The target was the molybdopterin synthase sulfur carrier subunit.

Target sequence: MFLHCKLIMNSSGCRSSEVKGNTVRTCDREECVYSRAAFMKSEVLVLYFAKSAELTGIKSETISVQSELSTLQLWQELEKLHPKLSAVRDQVVLAVRQEYVSLGDQRVILRDGDEVAIIPPLSGG

Starting nanobody, numbered sequentially along the chain: QVQLVESGGALVQPGGSLRLSCAASGFTSGLNIMSWYRQAPGKEREWVAAIYSRGGPPSYEDSVKGRFTISRDDARNTVYLQMNSLKPEDTAVYYCARHEFRYGDEETYWGQGTQVTVSS

In silico complex, binder last:
């Protein structure tokens, strides 16, 4: 885990002190926890239904994706893996952990083992 | 084990209204689409309306937009089709369908249908 500190960093509470001839900085409540955690990945189970299963040739797969991303970014990762999915981009609905999400700028947080379902549109088959 | 039962079909005059019901039993919770289809004599079964589990705007076939309304009561596991301004062309057997989306599986279930007749 790289998430250990941060600092905080417009923090003016930092102090310098000497220990064994070395200068040591001490900051209150610091810790800088920076954007590095935003690049963590999660392994999620993607479920394809109807036309999306036909276009991918599979009903499910486990993929590794950025743990926090927009629903559009998530869709784009799937399109990279399965270019034919672009044919249904404007028609499908995504669900994360059995909750529908809008495709777009909405942010989602994914955890290992989460399910992402590609649900077909309501129009008649 | 699982079952869809339609009810509410009747004989009505043109311009009349009916409300169809579809009771679902034996299904587990989960993502699903509930739909209405209809089949007129001598014709293929056609889609009429659909709605996602737990929300989202419903969708309708063009010829029924503005006249029919699909809704669902998830607590009662029932889907409704309110049909207003009925026309002779709406005469058909109306079927309820449920499409389930499960890990590794997707299945569609059908009811036995209910007859709607629009006639003077």
């Amino acid at each position: 885990m790289f998430l250990h500190c941060k600092l905080i960093m417009n923090s003016s509470g930092c102090r310098s002190s000497e220990v064994k001839g070395n200068t040591v900085r001490t900051c209150d409540r610091e810790e800088c926890v920076y954007s590095r955690a935003a690049f963590m990945k999660s392994e999620v189970l993607v479920l394809y239904f109807a036309k999306s299963a036909e276009l991918t040739g599979i009903k499910s797969e486990t993929i590794s994706v950025q743990s926090e991303l927009s629903t559009l970014q998530l869709w784009q990762e799937l399109e990279k893996l399965h270019p034919k999915l672009s044919a249904v981009r404007d028609q499908v609905v995504l669900a994360v952990r059995q909750e529908y999400v809008s495709l777009g700028d909405q942010r989602v947080i994914l955890r290992d083992g989460d399910e992402v379902a590609i649900i077909p549109p309501l129009s008649g088959g | 084990q699982v079952q869809l039962v339609e009810s509410g079909g009747a004989l009505v005059q043109p311009g009349g209204s009916l409300r169809l019901s579809c009771a679902a039993s034996g299904f587990t919770s989960g993502l699903n689409i509930m739909s209405w289809y209809r089949q007129a004599p001598g014709k293929e079964r056609e889609w009429v309306a659909a709605i996602y589990s737990r929300g989202g705007p419903p969708s309708y076939e063009d010829s029924v937009k503005g006249r029919f309304t699909i809704s669902r009561d998830d607590a009662r596991n029932t889907v409704y089709l309110q049909m207003n301004s009925l026309k002779p062309e709406d005469t058909a057997v109306y079927y309820c369908a449920r499409h389930e989306f499960r890990y590794g599986d997707e299945e569609t279930y059908w009811g036995q249908g209910t007859q709607v007749t629009v006639s003077s």

All structures and outcomes described here were computed predictions, and none was confirmed by experiment.

## Round 1: positions 56 and 57

The mutations p.Gly56Leu/p.Pro57Gly ranked higher than the starting design. In the binder's CDR2, Gly56 had made no consistent contact, whereas Leu56 lay against target Tyr100. Position 57 only grazed target Leu122, before and after. The backbones of binder Leu31 and Phe101 also gained hydrogen bonds to target Gln98, and binder Tyr103 reached target Ser60. Covering an aromatic ring with leucine plausibly helped, although neither mutation was tested alone. This variant became the parent.

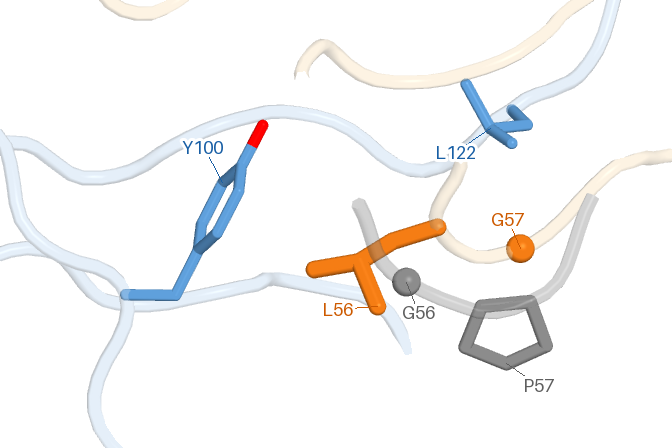
The p.Gly56Leu/p.Pro57Gly sites beside target Tyr100 and Leu122, with old side chains gray, new ones orange and target residues blue. Each close-up shows one of several predicted models, with close polar atoms joined by dashes; only those that persist from model to model count as bonds in the text.

## Round 2: positions 31 and 102

The pair p.Leu31Thr/p.Arg102Leu was computed to be strongly unfavorable. In CDR1, Leu31 had rested against target Gln98, Tyr100 and Ile119, while Arg102 in CDR3 had only skimmed the target. No reliable binding arrangement emerged for the variant. Threonine, shorter and more polar than leucine, may have filled that partly hydrophobic site poorly. The parent was kept.

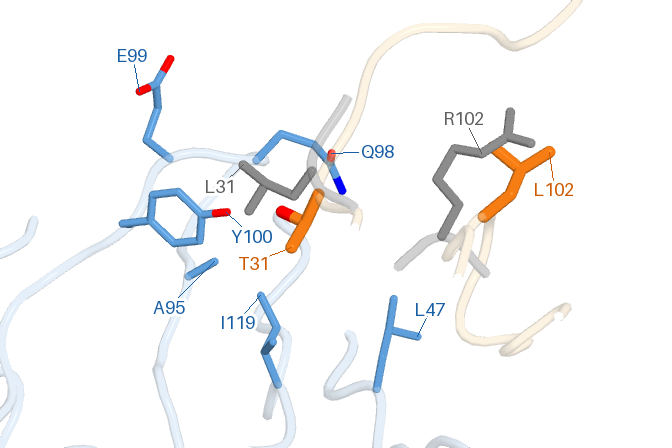
The p.Leu31Thr/p.Arg102Leu variant overlaid on the parent's pose, near target Leu47, Gln98, Tyr100 and Ile119.

## Round 3: positions 99 and 101

With p.His99Ile/p.Phe101Tyr, the design ranked far lower than the parent and was set aside. Binder His99 had only brushed target Phe49, but its CDR3 neighbor Phe101 had nestled against target Phe49, Ile119 and Pro120. Tyrosine brings a hydroxyl group, which can be costly to bury among nonpolar side chains. That explanation remained tentative, since the variant could not be placed with confidence.

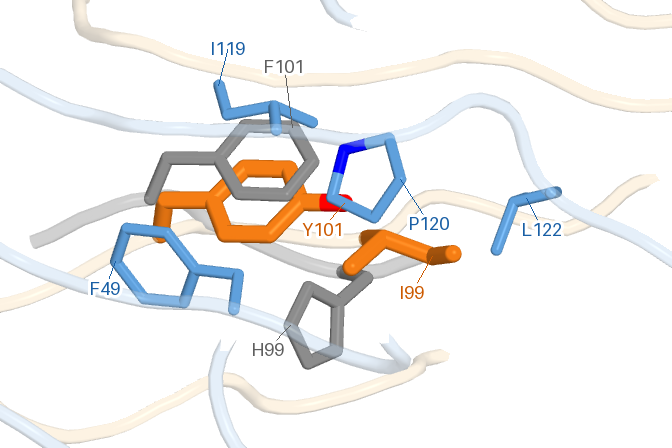
The p.His99Ile/p.Phe101Tyr sites with target Phe49, Ile119, Pro120 and Leu122.

## Round 4: positions 31 and 51

Introducing p.Leu31Ile/p.Ile51Phe was computed to be very unfavorable, so the parent stayed. Binder Leu31 had fitted among target Gln98, Tyr100 and Ile119, and binder Ile51 had scarcely met target Leu122. The new complex was too uncertain to read. Isoleucine branches closer to the backbone than leucine and may have fitted worse, or the bulky Phe51 may have disturbed the base of CDR2.

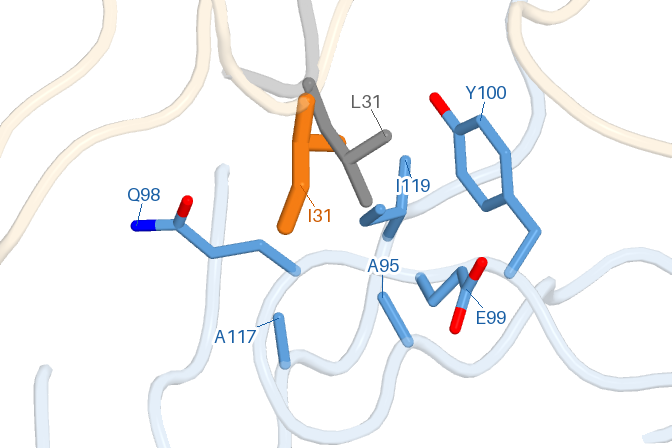
The p.Leu31Ile site among target Ala95, Gln98, Tyr100 and Ile119.

## Round 5: positions 30 and 99

The variant p.Gly30Ser/p.His99Glu ranked far higher than the parent. Binder Gly30 had hardly reached target Gln98, but Ser30 formed a hydrogen bond to it, a natural pairing for a small hydroxyl side chain and a glutamine. Binder position 99 gave up its faint contact with target Phe49, and the new glutamate had no regular partner.

Binder Leu31 gained contact with target Ala95. The backbone bonds from binder Leu31 and Phe101 to target Gln98 disappeared, as did a salt bridge between binder Arg54 and target Glu99. Ser30 offered the most visible explanation, but an indirect effect of the glutamate on CDR3 was also possible. Both mutations were carried forward in the new parent.

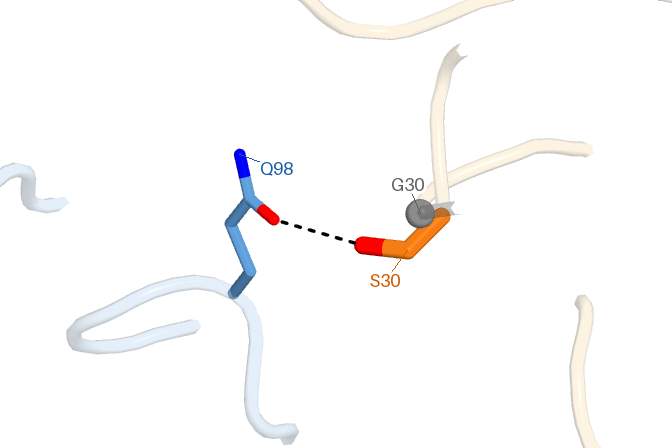
The p.Gly30Ser site next to target Gln98.

## Round 6: positions 57 and 101

The combination p.Gly57Glu/p.Phe101Tyr ranked far lower and was dropped. Binder position 57 stayed at the fringe of target Leu122, and Tyr101 kept the phenylalanine's contacts with target Phe49, Ile119 and Pro120. Binder Arg54 traded its hydrogen bond to the backbone of target Gln98 for a salt bridge with target Glu99. These modest shifts did not readily explain so large a fall; a buried hydroxyl or the loss of glycine's flexibility may have contributed.

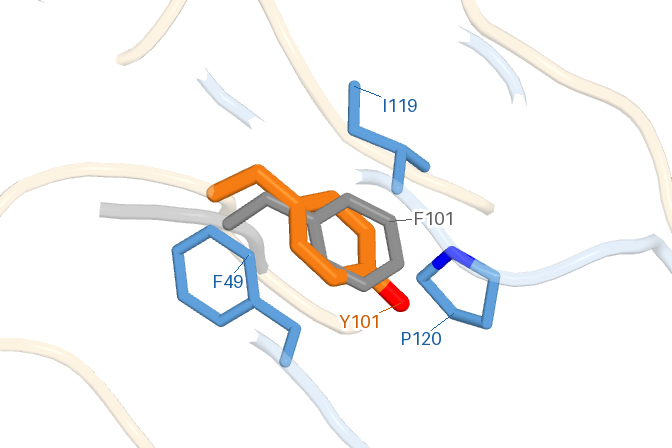
The p.Phe101Tyr site with target Phe49, Ile119 and Pro120.

## Round 7: positions 52 and 101

Together, p.Tyr52Val/p.Phe101Tyr were computed to be highly unfavorable, leaving the parent in place. Binder Tyr52 had contacted target Val93, Ile119 and Leu122 and hydrogen-bonded to the target backbone at Pro120 and Leu122. The variant yielded no dependable pose. Valine has neither the reach nor the hydroxyl of tyrosine, although its effect could not be separated from that of binder Tyr101.

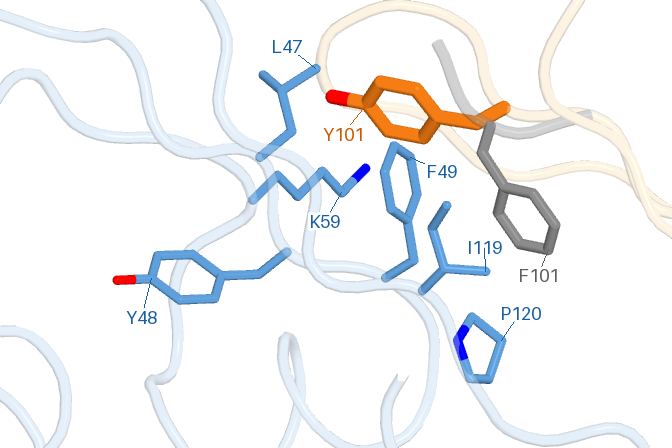
The p.Phe101Tyr site, with the variant overlaid on the parent's pose, near target Leu47, Phe49, Ile119 and Pro120.

## Round 8: positions 102 and 103

The double serine mutation p.Arg102Ser/p.Tyr103Ser ranked lower and was not retained. Binder position 102 stayed in marginal contact with target Leu47 and Phe49. Binder Tyr103 had leaned on the target strand residues Leu47 and Ser60, whereas Ser103 only just reached Leu47. Losing the broad surface of the ring was the likeliest cost.

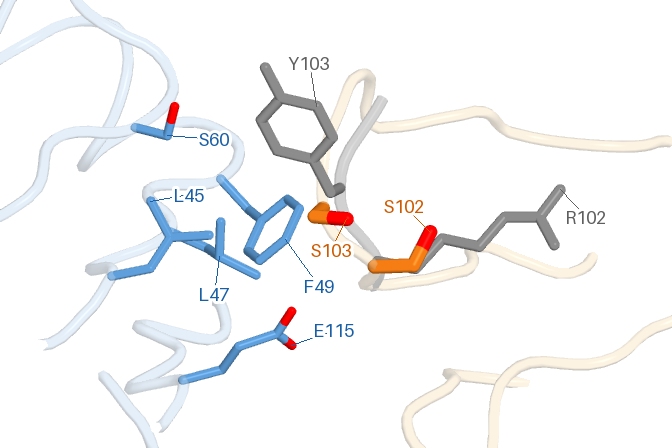
The p.Arg102Ser/p.Tyr103Ser sites with target Leu45, Leu47, Phe49 and Ser60.

## Round 9: positions 50 and 54

For p.Ala50Ile/p.Arg54Thr, the ranking was far lower, and the parent stood. Binder Ala50 had sat against target Leu122, while Arg54 had lain along target Tyr100 and hydrogen-bonded to the backbone of target Gln98. No trustworthy complex was predicted. Isoleucine may have crowded the space for target Leu122, and threonine may have been too short to stand in for arginine.

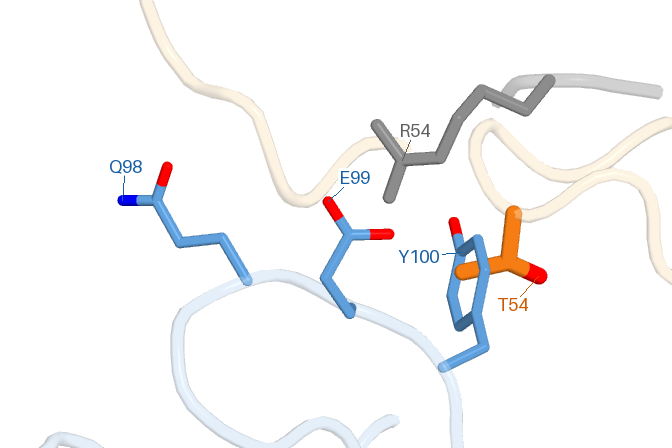
The p.Arg54Thr site, with the variant superposed on the parent's pose, beside target Gln98, Glu99 and Tyr100.

## Round 10: positions 58 and 101

The mutations p.Pro58Val/p.Phe101Ile were computed to be unfavorable and were discarded. Binder position 58 lost its slight contact with target Leu122. Binder Ile101 still met target Phe49 and made a backbone hydrogen bond to target Gln98, but no longer covered target Ile119 or Pro120. In the binder's CDR1, Ser30 lost its hydrogen bond, and Leu31 left target Ala95 and Ile119. New contacts, including binder Leu56 with target Val93, apparently did not make up for the thinner central packing.

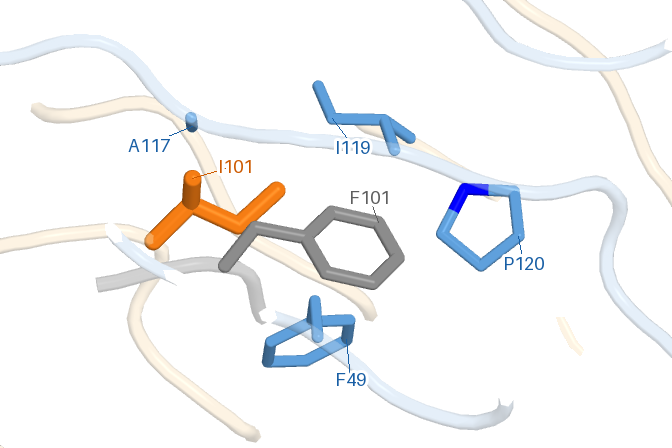
The p.Phe101Ile site with target Phe49, Ala117, Ile119 and Pro120.

## Round 11: positions 56 and 101

A design carrying p.Leu56Pro/p.Phe101Tyr ranked far lower than the parent, which was kept. Binder Leu56 had covered target Tyr100, and Phe101 had occupied the patch around target Phe49, but the variant's placement was uncertain. Proline could have removed the leucine's packing and strained CDR2, adding to any penalty from the tyrosine.

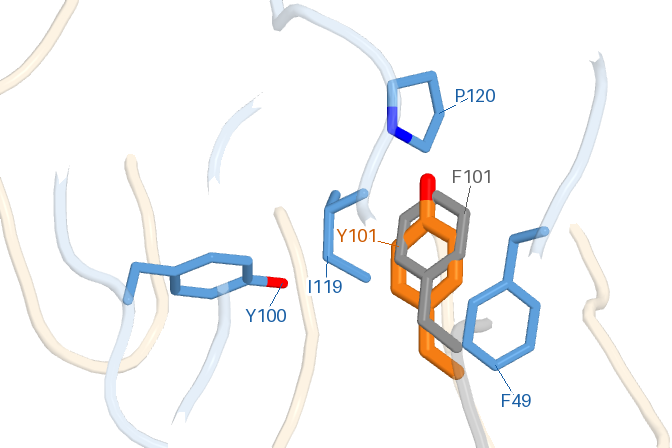
The p.Phe101Tyr site shown with target Phe49, Tyr100, Ile119 and Pro120.

## Round 12: positions 101 and 106

Pairing p.Phe101Tyr/p.Glu106Asp was computed to be strongly unfavorable, and neither mutation was kept. Binder Asp106 made closer contact with target Lys59 than the glutamate had. However, binder Tyr101 retained only target Phe49, losing Ile119 and Pro120, and binder Tyr52 lost its bond to the backbone of target Leu122. Every variant containing Tyr101 had fallen steeply, whatever its companion mutation. This implicated the hydroxyl, though that mutation was never isolated.

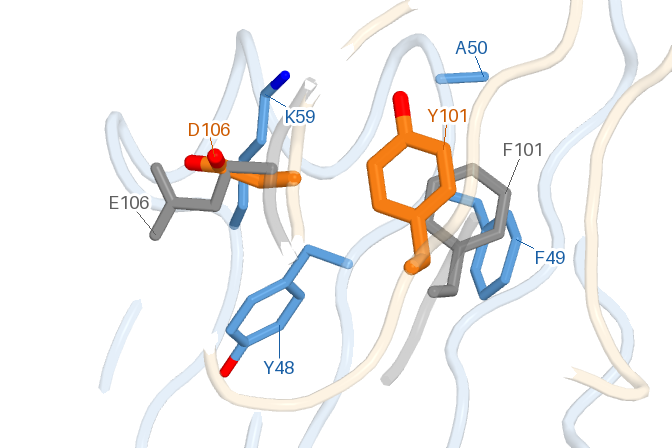
The p.Phe101Tyr/p.Glu106Asp sites, with the parent overlaid on the new pose, near target Tyr48, Phe49, Ala50 and Lys59.

## Round 13: positions 50 and 54

With p.Ala50Leu/p.Arg54Met, the binder ranked far lower and did not replace the parent. Its pose was unresolved, so the fate of the old contacts with target Leu122, Tyr100 and Gln98 was unknown. Methionine keeps much of arginine's length but lacks its hydrogen-bond donors. As in round 9, either crowding at binder position 50 or a lost polar contact at 54 could have been responsible.

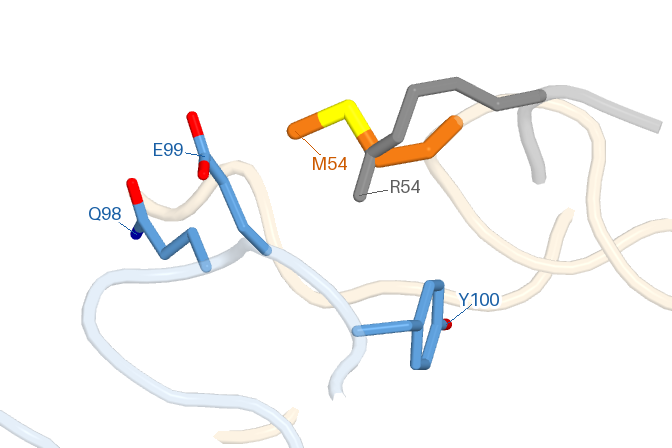
The p.Arg54Met site beside target Gln98, Glu99 and Tyr100.

## Round 14: positions 31 and 54

The pair p.Leu31Tyr/p.Arg54Gln was computed to be unfavorable, and the parent remained. Binder Tyr31 kept target Ala95, Gln98 and Ile119, reached Ala117 and hydrogen-bonded to Glu115, but left Tyr100. Binder Gln54 preserved the arginine's contacts with target Gln98 and Tyr100. Elsewhere, binder Tyr103 gained a hydrogen bond to target Ser60, while binder Ser53 lost its backbone bond to target Tyr100. The contacts gave no clear explanation, though a looser fit around target Tyr100 may have outweighed the additions.

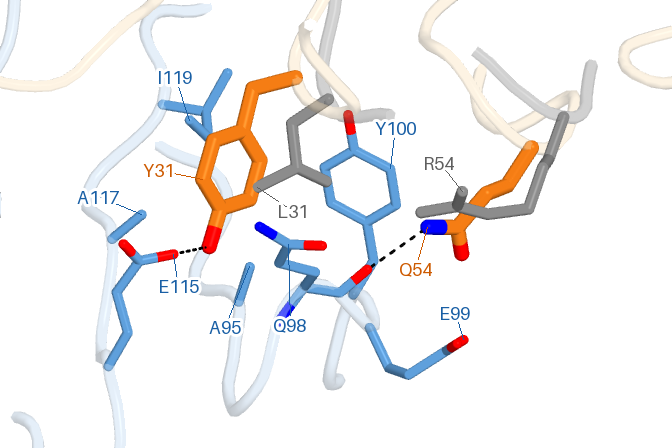
The p.Leu31Tyr/p.Arg54Gln sites among target Ala95, Gln98, Tyr100, Glu115, Ala117 and Ile119.

## Round 15: positions 53 and 103

The variant p.Ser53Gln/p.Tyr103Arg ranked lower and was set aside. Binder Gln53 still hydrogen-bonded to target Tyr100 but lacked the serine's backbone bond. Binder Arg103 kept target Leu47 and exchanged Ser60 for Leu45. Binder Ser30 and Arg54 both lost their hydrogen bonds to target Gln98, with Arg54 forming a salt bridge to target Glu99. Disruption of this polar network probably mattered more than the new charge pair.

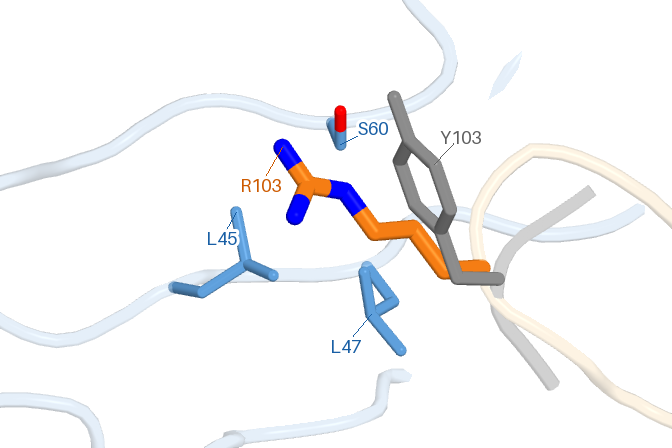
The p.Tyr103Arg site with target Leu45, Leu47 and Ser60.

## Round 16: positions 52 and 103

Introducing p.Tyr52Phe/p.Tyr103His was computed to be very unfavorable. The variant had no well-defined position on the target. Phenylalanine lacks the hydroxyl through which binder Tyr52 presumably engaged the target backbone at Pro120 and Leu122. Histidine at binder position 103 also offers target Leu47 a smaller, more polar ring. Either loss may have counted, and the parent was retained.

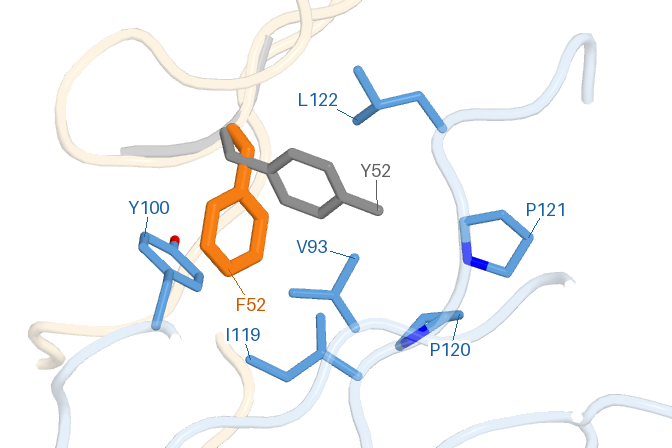
The p.Tyr52Phe site, with the variant overlaid on the parent's pose, near target Val93, Ile119, Pro120 and Leu122.

## The resulting design

The best design was the parent established in round 5, carrying p.Gly30Ser/p.Gly56Leu/p.Pro57Gly/p.His99Glu. It ranked far higher than the starting nanobody, and its interface was predicted with confidence.

Final sequence: QVQLVESGGALVQPGGSLRLSCAASGFTSSLNIMSWYRQAPGKEREWVAAIYSRGLGPSYEDSVKGRFTISRDDARNTVYLQMNSLKPEDTAVYYCAREEFRYGDEETYWGQGTQVTVSS

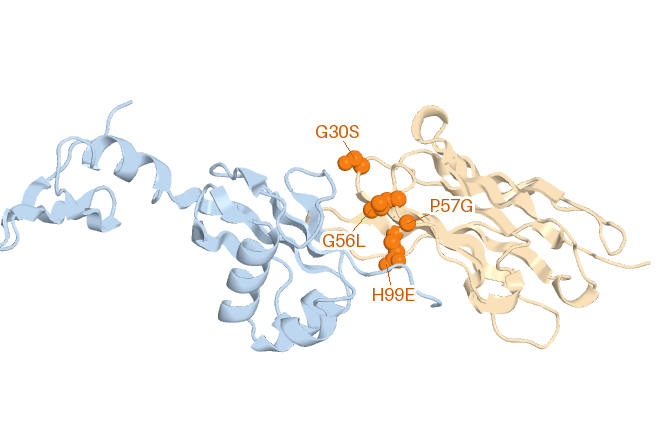
The whole final complex, with the target pale blue, the binder pale orange and side chains that differ from the start as orange spheres.

## What the target wanted from a binder

The predictions favored closely fitted hydrophobic side chains around target Ile119. The binder supplied leucine at 31, phenylalanine at 101, which also covered target Phe49 and Pro120, and tyrosine at 52, which combined packing with hydrogen bonds to the target backbone. Binder Ile33, Ser59 and a small Ala50 accommodated target Leu122, while framework Trp47 met target Ser123 and Gly124. A broad ring at binder position 103 covered target Leu47 and Ser60.

Around target Gln98 and Tyr100, the favored binder offered hydrogen bonds from small serines at 30 and 53 and a long arginine at 54, plus nonpolar cover from Leu56. Binder Gly57 and Glu99 accompanied the gains without an evident contact role.

The predictions argued against tyrosine or isoleucine at binder position 101, bulk at 50, proline at 56, and the tested replacements for Leu31, Tyr52, Ser53, Arg54 and Tyr103. Because mutations always came in pairs, each preference remained an inference. Overall, preserving the central packing and its neighboring hydrogen bonds was favored over trading them for new contacts at the edge.